The site on the large subunit of molybdopterin converting factor from Actinomycetota poses a mixed chemical problem. Tryptophans on its strands and loops lie among charged side chains, so a binder must cover broad aromatic surfaces while accommodating the charges beside them.

Target sequence: MNARGDAPATPKIVSGIESDPLNAAALVDSVRRDDCGGIVVFEGTVRSPNHGHQVLALEYEAWEDRAASQLHRFATEVAIEFDLGAALAVHRVGRVEVGDPAVVIVAVSVHRDAAFQAAAALIDRVKAEGWIWKKELRSDGEIWIEGCD

Starting minibinder, 92 residues: FMEKVNELIEEIKALNIDPKAKKALLDLFAKYGELIAAGNKEENKKLEKQFKKAFKKIMSKYVSKLTEKDEDQAAPIFLKMLRAISKHIASQ

Here is the predicted structure of the unmutated complex.
């Protein structure tokens, strides 16, 4: 379904790596479309695990240009697969405090069911990619490297 | 530690990528595997940073000969090495 008269025009893609705190509301506004009534937003926030260690923060590192290229590819692929009007995937790097978002994902569609499915697919791809990783900054002073969950 | 490094070296050998890029990655993992196995905690923190920088240099050097798929295959191997190094440092 690629007819341009009623969408799908080229979907709007916003993606990248940010060192500043993410503002989910501003990111959502950047991808709103007048011809799409469904918006699904996911924020992946840093949380403290309960068993054995109190997590103070996560430090995200990335090979930024490769990670940004991958995020753009994933958002583009999902937008095409689900016929979205817009897709956004933005990941934070640097120190992220408990409670703050590390990643924001937005799917914008004519229909809400496509937006939900697309958001889930994009979340899964972002969590599986390999150019973003995190270190846990624990209360006992230890640092561990994990891939994106 | 060296057991994990040897596993990653075998994963690199199995990649279907440019032979010069593959050789450079194999040499990198062998070099830093040996250096980190022999180093103390403080030396190994420095070596970890050097490994990351050297890996990026190799991938950038061969960018015209590596596809996106080739890079997607290399990424988890790189992360496994970072994870192995981090665990080794923590045990010291």
């Amino acid at each position: 379904m690629n007819a341009r008269g009623d969408a799908p025009a080229t979907p709007k893609i916003v993606s990248g790596i940010e060192s500043d705190p993410l503002n989910a509301a501003a990111l959502v506004d950047s991808v709103r479309r007048d011809d799409c009534g469904g918006i699904v937003v996911f924020e992946g926030t840093v949380r403290s695990p309960n068993h054995g260690h109190q997590v103070l923060a996560l430090e995200y590192e990335a090979w930024e240009d490769r990670a940004a290229s991958q995020l753009h590819r994933f958002a583009t692929e999902v937008a095409i697969e689900f016929d979205l009007g817009a897709a956004l995937a933005v990941h934070r790097v640097g120190r992220v405090e408990v409670g703050d978002p590390a990643v924001v994902i937005v799917a914008v569609s004519v229909h809400r069911d496509a937006a939900f499915q697309a958001a889930a697919a994009l979340i899964d791809r972002v969590k599986a990619e390999g150019w973003i990783w995190k270190k846990e900054l624990r209360s006992d002073g230890e640092i561990w490297i994990e891939g994106c969950d | 530690f060296m057991e994990k490094v040897n596993e990653l070296i075998e994963e690199i050998k199995a990649l279907n990528i440019d032979p010069k890029a593959k050789k450079a990655l194999l040499d990198l993992f062998a070099k830093y595997g040996e250096l980190i196995a022999a180093g103390n905690k403080e030396e190994n923190k420095k070596l970890e940073k050097q490994f990351k920088k050297a890996f990026k240099k190799i991938m950038s050097k061969y960018v015209s000969k590596l596809t996106e798929k080739d890079e997607d295959q290399a990424a988890p191997i790189f992360l496994k090495m970072l994870r192995a190094i981090s665990k080794h440092i923590a045990s010291q």

Nothing here is measured in a laboratory: the structures are computed, and each effect is judged from the predicted interface.

The binder engages through helices 3 and 4, whose nonpolar side chains cover target Trp63, Trp131 and Trp133. Each candidate modifies the best design so far and is compared with it. Substitutions are always in the binder and carry forward only where stated.

Candidate 1 is Leu79Tyr + Leu82Val, in helix 4. Both leucines rest against target Trp133, and Leu79 also meets target Gly130. The pair is predicted to be deleterious. No reliable binding arrangement emerges, perhaps because a bulkier ring and a shorter branch fit the tryptophan poorly.

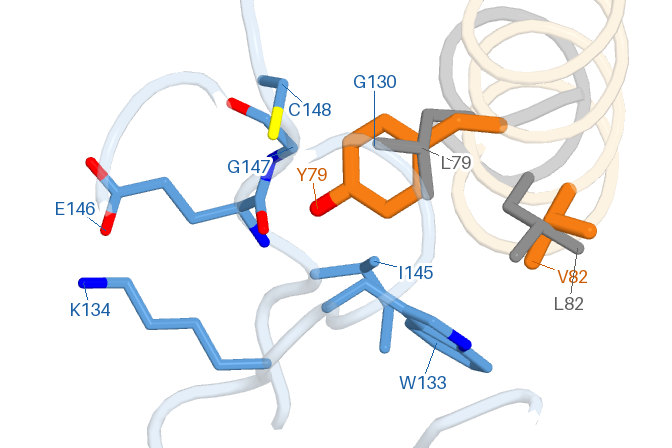
Leu79Tyr + Leu82Val near target Gly130 and Trp133, with old side chains gray, new ones orange and target residues blue. In every panel, a dashed line is a polar contact in that particular model; some don't hold up in repeat predictions, and the text doesn't count them.

Candidate 2, Ser60Tyr + Arg83Asn, changes a helix 3 serine that grazes target Trp63 and Arg66 and a helix 4 arginine that grazes target Ile145 and Glu146. The result is a predicted loss. The binder cannot be placed with confidence, so contacts offer no explanation.

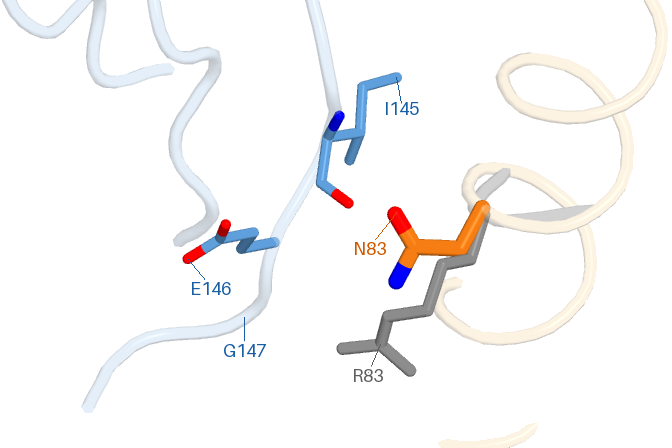
Arg83Asn, overlaid on the earlier design's pose, near target Ile145 and Glu146.

Candidate 3, Glu71Asp + Arg83Met, replaces the same arginine and shortens a helix 4 glutamate salt-bridged to target Arg66. It is predicted to be beneficial, and both substitutions carry forward. Asp71 keeps the bridge, Met83 lies against target Trp144 and Glu146, and binder Leu82 and Ser86 reach that strand. New nonpolar contact plausibly outweighs losses elsewhere, including binder Asp72's bridge to target Arg73.

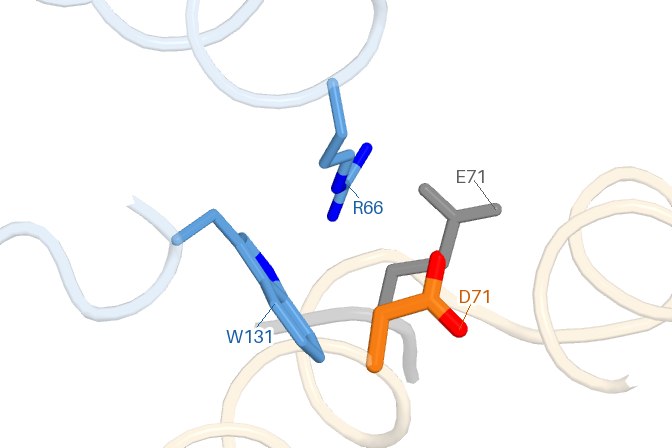
Glu71Asp beside target Arg66 and Trp131.

Candidate 4 is Ser60Asn + Met83His. The serine skims target Trp63, while the methionine meets target Trp144 and Glu146. A predicted loss follows, despite hydrogen bonds from Asn60 to target Arg66 and from His83 to the backbone of target Trp144. These bonds may not repay the cost of stripping water from polar groups.

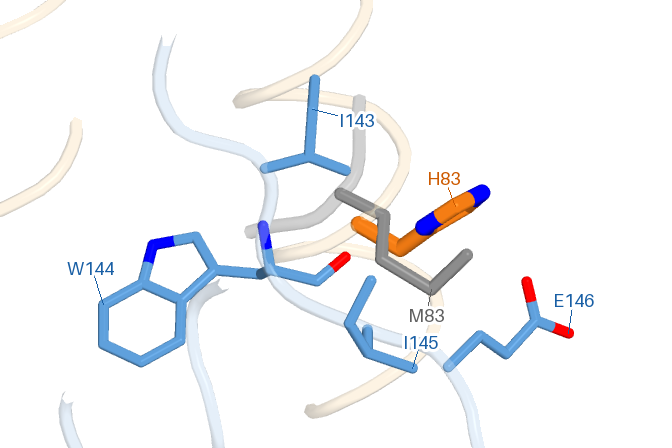
Met83His beside target Ile143, Trp144 and Glu146.

Candidate 5, Lys52Ile, replaces a helix 3 lysine that pairs with target Glu61 and touches target Trp144. This is a predicted gain and is kept. Ile52 holds the tryptophan contact, binder Lys56 takes over the bridge, and binder Glu48 engages target Lys135 and Trp144. A compact hydrophobe probably suits the ring while letting neighboring charges find partners.

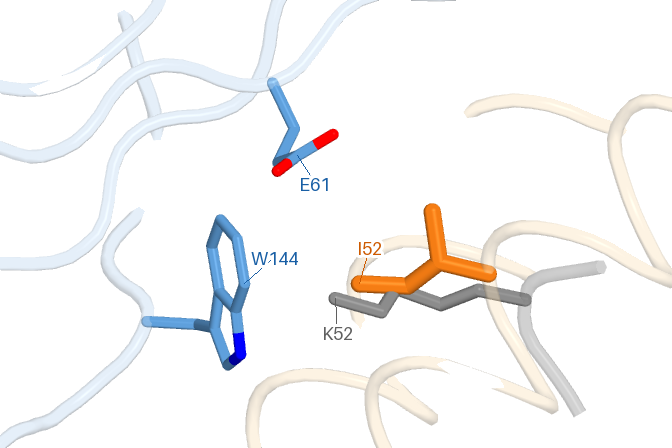
Lys52Ile with target Glu61 and Trp144.

Candidate 6 is Asp71Gln + Ala75Met, in helix 4. The aspartate bridges to target Arg66 and touches target Trp63 and Trp131; the alanine sits against target Gly130 and Trp131. The predicted loss is large. Gln71 trades the bridge for a hydrogen bond, Met75 extends to target Trp133, and binder Phe55 and Lys56 lose contact with target Trp131 and Trp63, respectively. The added bulk may displace helix 3.

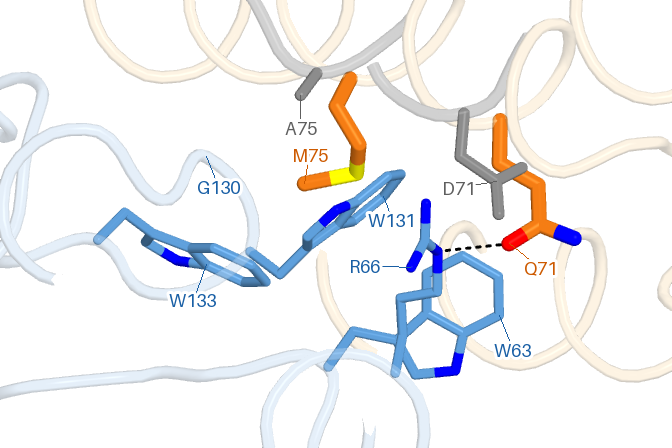
Asp71Gln + Ala75Met among target Trp63, Arg66, Trp131 and Trp133.

Candidate 7, Ala75Met + Met83Asn, changes that alanine along with the methionine lying on target Trp144 and Glu146. It is predicted to be deleterious. Asn83 hydrogen-bonds to the backbone of target Trp144, and Met75 again spans target Trp131 and Trp133. The same helix 3 contacts disappear, suggesting crowding by Met75, though neither candidate isolates it.

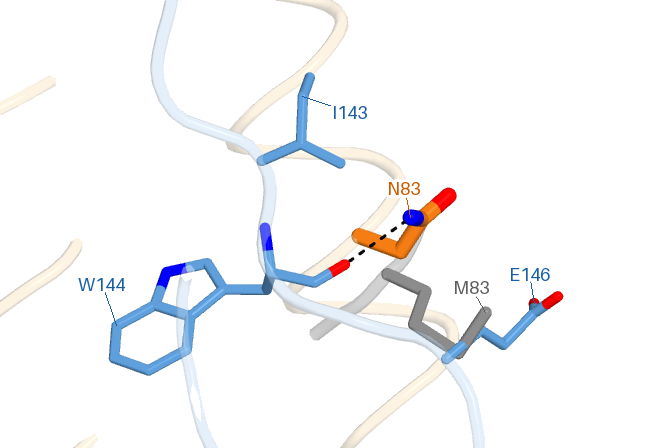
Met83Asn near target Ile143, Trp144 and Glu146.

Candidate 8, Asp71Trp, removes the acid that pairs with target Arg66 beside target Trp63 and Trp131. The substitution is predicted to be neutral. Trp71 touches both rings without the bridge, so aromatic contact may compensate for the missing charge pair.

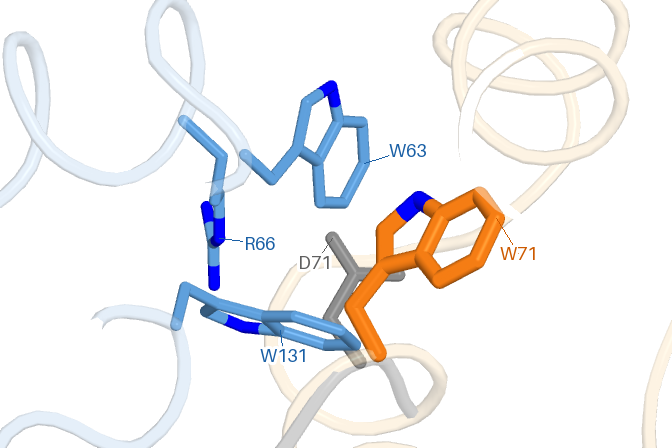
Asp71Trp among target Trp63, Arg66 and Trp131.

Candidate 9, Asp71Tyr + Asp72Tyr, replaces the same bridging acid and a neighbor that only brushes target Trp131. The prediction is essentially unchanged. Tyr71 contacts target Trp63, Arg66 and Trp131, while Tyr72 finds no lasting partner. Binder Glu68 picks up the arginine, which may offset the lost bridge.

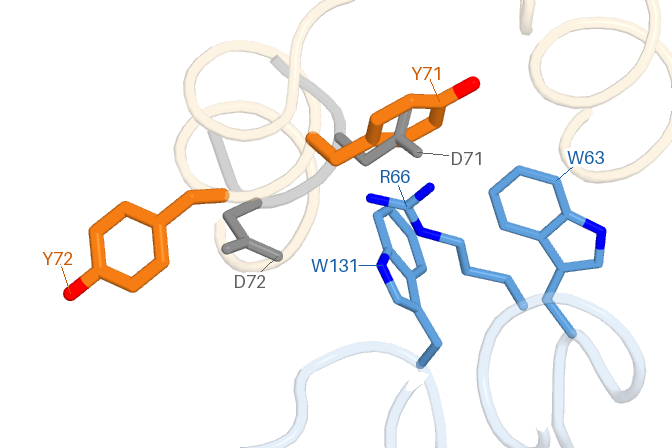
Asp71Tyr + Asp72Tyr near target Trp63, Arg66 and Trp131.

Candidate 10 is Lys56Phe + Glu68Ile. The helix 3 lysine bridges to target Glu61, hydrogen-bonds to the backbone of target Ala62 and lies along target Trp63 and Trp133; the helix 4 glutamate pairs with target Arg73. Together they give a predicted loss. Phe56 retains only nonpolar contacts, and Ile68 scarcely reaches the target. The missing polar bonds are a likely cause.

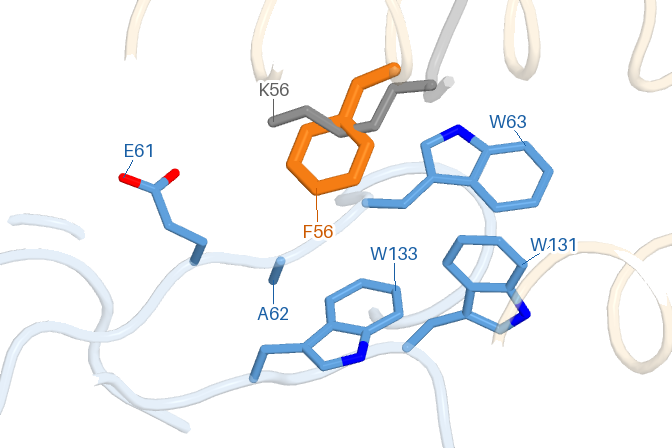
Lys56Phe with target Glu61, Ala62, Trp63 and Trp133.

Candidate 11, Glu48Ala + Ser60Ala, trims helix 3. The glutamate bridges to target Lys135 and both touches and hydrogen-bonds to target Trp144; the serine now hydrogen-bonds to target Trp63. The pair is predicted to be strongly deleterious. Ala48 has no stable contact and Ala60 very little, suggesting that one or both polar groups anchor the helix.

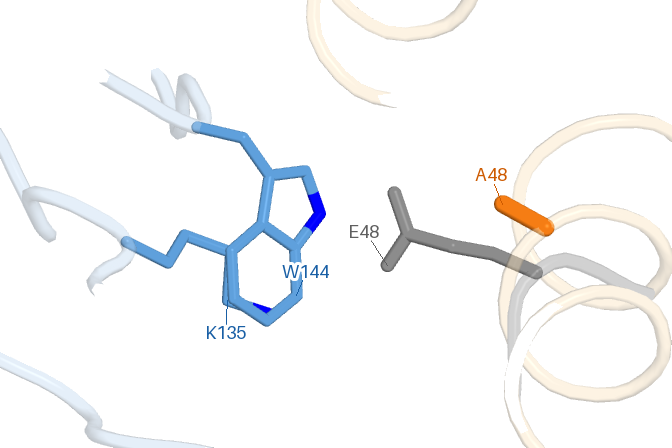
Glu48Ala near target Lys135 and Trp144.

Candidate 12, Ala75Ile, enlarges only the alanine facing target Gly130 and Trp131. A loss is predicted. Ile75 also reaches target Trp133, but binder Leu82 leaves that ring and binder Phe55 leaves target Trp131. As with methionine, a large side chain here seems to obstruct its neighbors.

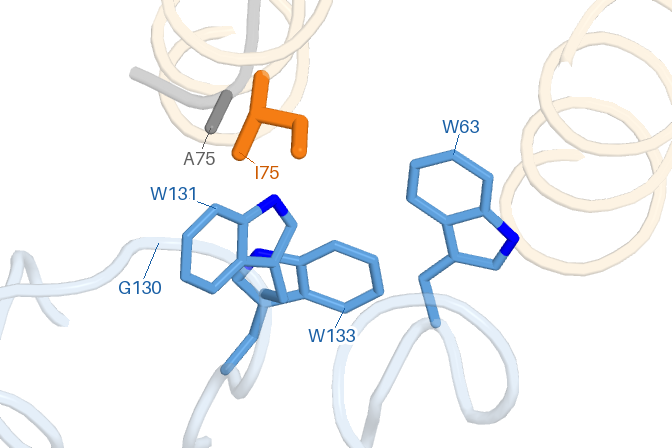
Ala75Ile against target Gly130, Trp131 and Trp133.

Candidate 13, Glu68Tyr + Met83Leu, changes the partner of target Arg73 and the methionine on target Trp144 and Glu146. The predicted effect is neutral. Tyr68 makes no persistent contact, and Leu83 shifts to target Ile143. Keeping position 83 nonpolar may help, though contacts rearrange too widely to tell.

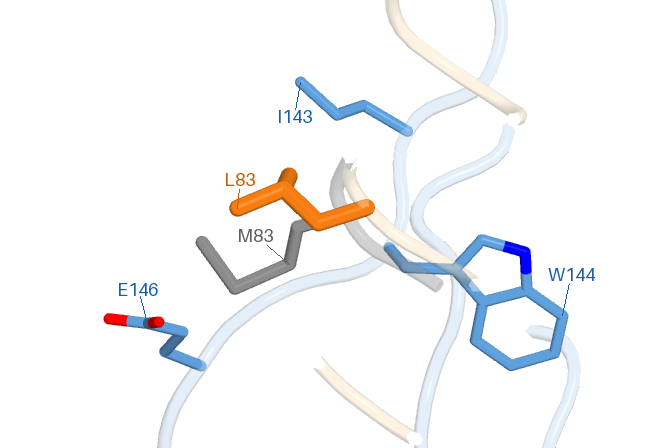
Met83Leu with target Ile143, Trp144 and Glu146.

Candidate 14, Asp71Glu + Ala74Ile, lengthens the acid touching target Trp63, Arg66 and Trp131 and enlarges a helix 4 alanine with no regular partner. It brings a predicted gain, and both are retained. Glu71 keeps the same contacts, while Ile74 just brushes target Trp131. The contacts do not clearly explain the gain.

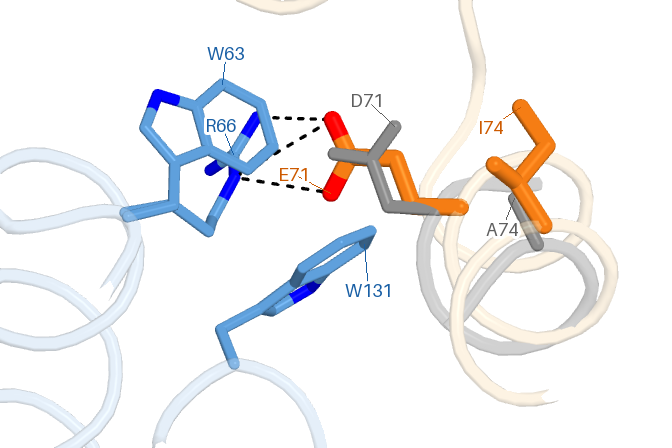
Asp71Glu + Ala74Ile beside target Trp63, Arg66 and Trp131.

Candidate 15, Glu48Leu + Lys87Leu, replaces the acid bonded to target Lys135 and Trp144 and a helix 4 lysine skimming target Ile143. A large loss is predicted. Leu87 settles against that isoleucine, but Leu48 hardly meets the tryptophan, and binder Met83 loses it. The absent carboxylate is again a likely cause.

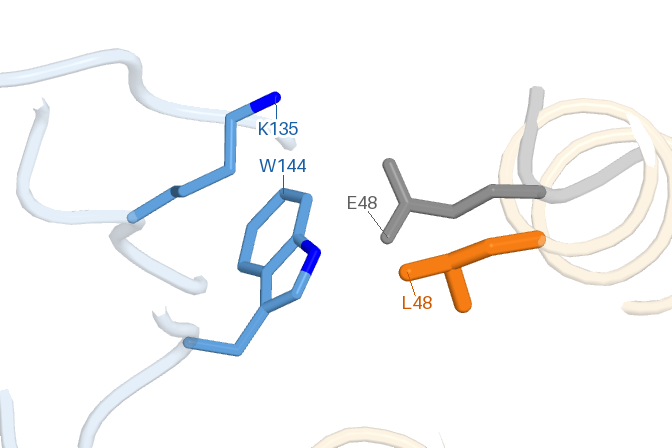
Glu48Leu near target Lys135 and Trp144.

Candidate 16, Glu68Asp + Glu71Leu, alters the acids paired with target Arg73 and Arg66, respectively. It is predicted to be beneficial and becomes the best design so far. Asp68 now bridges to target Arg66, Leu71 lies against that arginine and target Trp63 and Trp131, and binder Ile74 closes onto the latter ring. The pair appears to divide the work, one supplying charge and the other nonpolar cover.

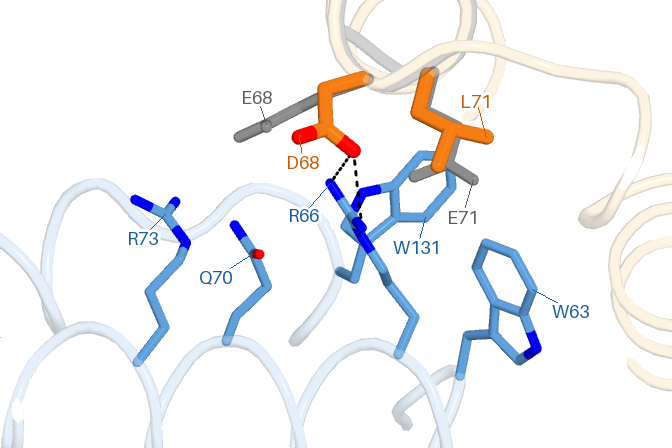
Glu68Asp + Glu71Leu among target Trp63, Arg66, Arg73 and Trp131.

Candidate 17, Leu47Ile + Asp68Glu, changes a helix 3 leucine without lasting target contact and the acid paired with target Arg66. This is predicted to be neutral. Ile47 remains unengaged and Glu68 keeps the bridge, so either acid length seems to serve.

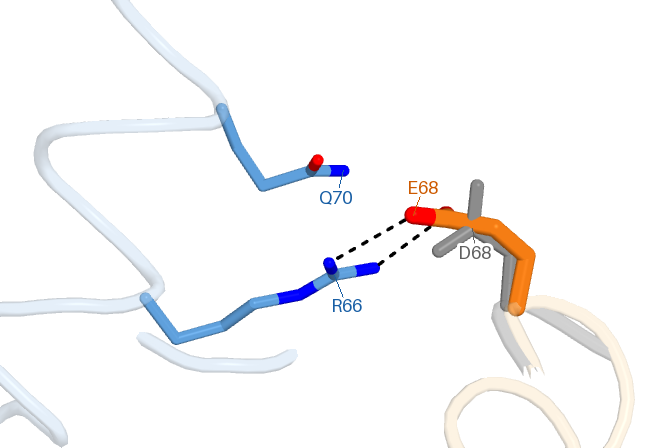
Asp68Glu beside target Arg66 and Gln70.

Candidate 18, Glu48Tyr + Ile52Leu, replaces two residues touching target Trp144, the first also bridging to target Lys135. The combination is predicted to be strongly deleterious. Tyr48 touches the tryptophan but makes neither of the glutamate's polar bonds, and Leu52 moves to target Glu61 and Trp133. Ring contact apparently cannot replace the carboxylate, although the leucine may share the blame.

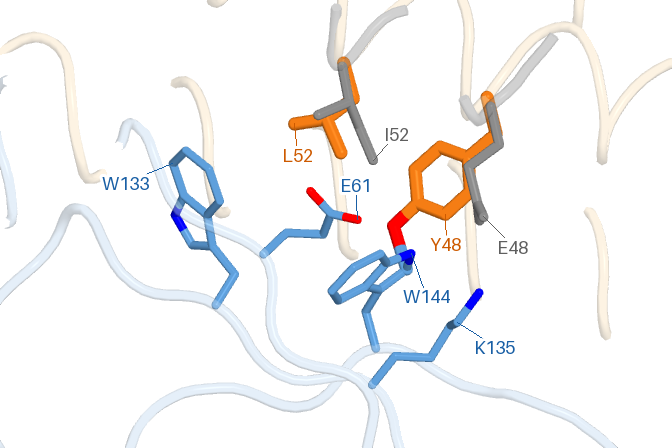
Glu48Tyr + Ile52Leu with target Glu61, Trp133, Lys135 and Trp144.

The best design overall is candidate 16, which differs from the start by Lys52Ile + Glu68Asp + Glu71Leu + Ala74Ile + Arg83Met. Its predicted gain over the start is large, and its interface is modelled with confidence.

Final sequence: FMEKVNELIEEIKALNIDPKAKKALLDLFAKYGELIAAGNKEENKKLEKQFIKAFKKIMSKYVSKLTDKDLDQIAPIFLKMLMAISKHIASQ

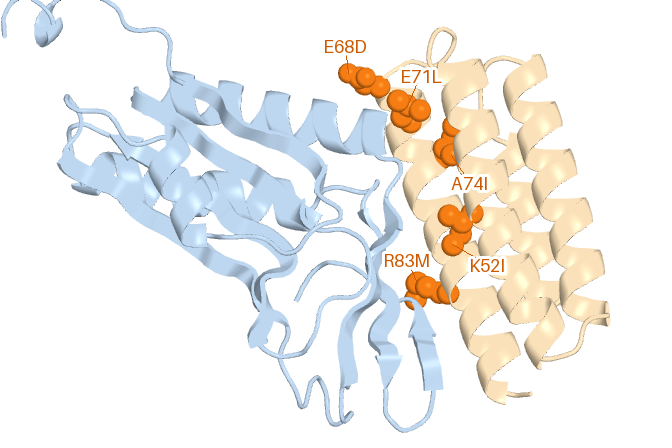
The final complex, with the target pale blue, the binder pale orange and side chains that differ from the start as orange spheres.

The predictions favor nonpolar cover for the target's tryptophans. Binder Phe55, Met59, Val63, Leu71, Ile74 and Phe78 spread over target Trp63, Trp131 and Trp133, while binder Ile52, Leu82 and Met83 meet target Trp144. Binder position 71 also tolerates acids or aromatics, but position 75 does best as a small alanine.

Around this cover, they favor matched polar groups on the binder: Glu48 for target Lys135 and Trp144, Lys56 for target Glu61, Ser60 for target Trp63, and an acid at 68 for target Arg66. They disfavor bulk at binder position 75 and, on the evidence of paired substitutions only, removing Glu48 or Lys56, replacing Ser60, reshaping Leu79 and Leu82, or putting a polar side chain at 83.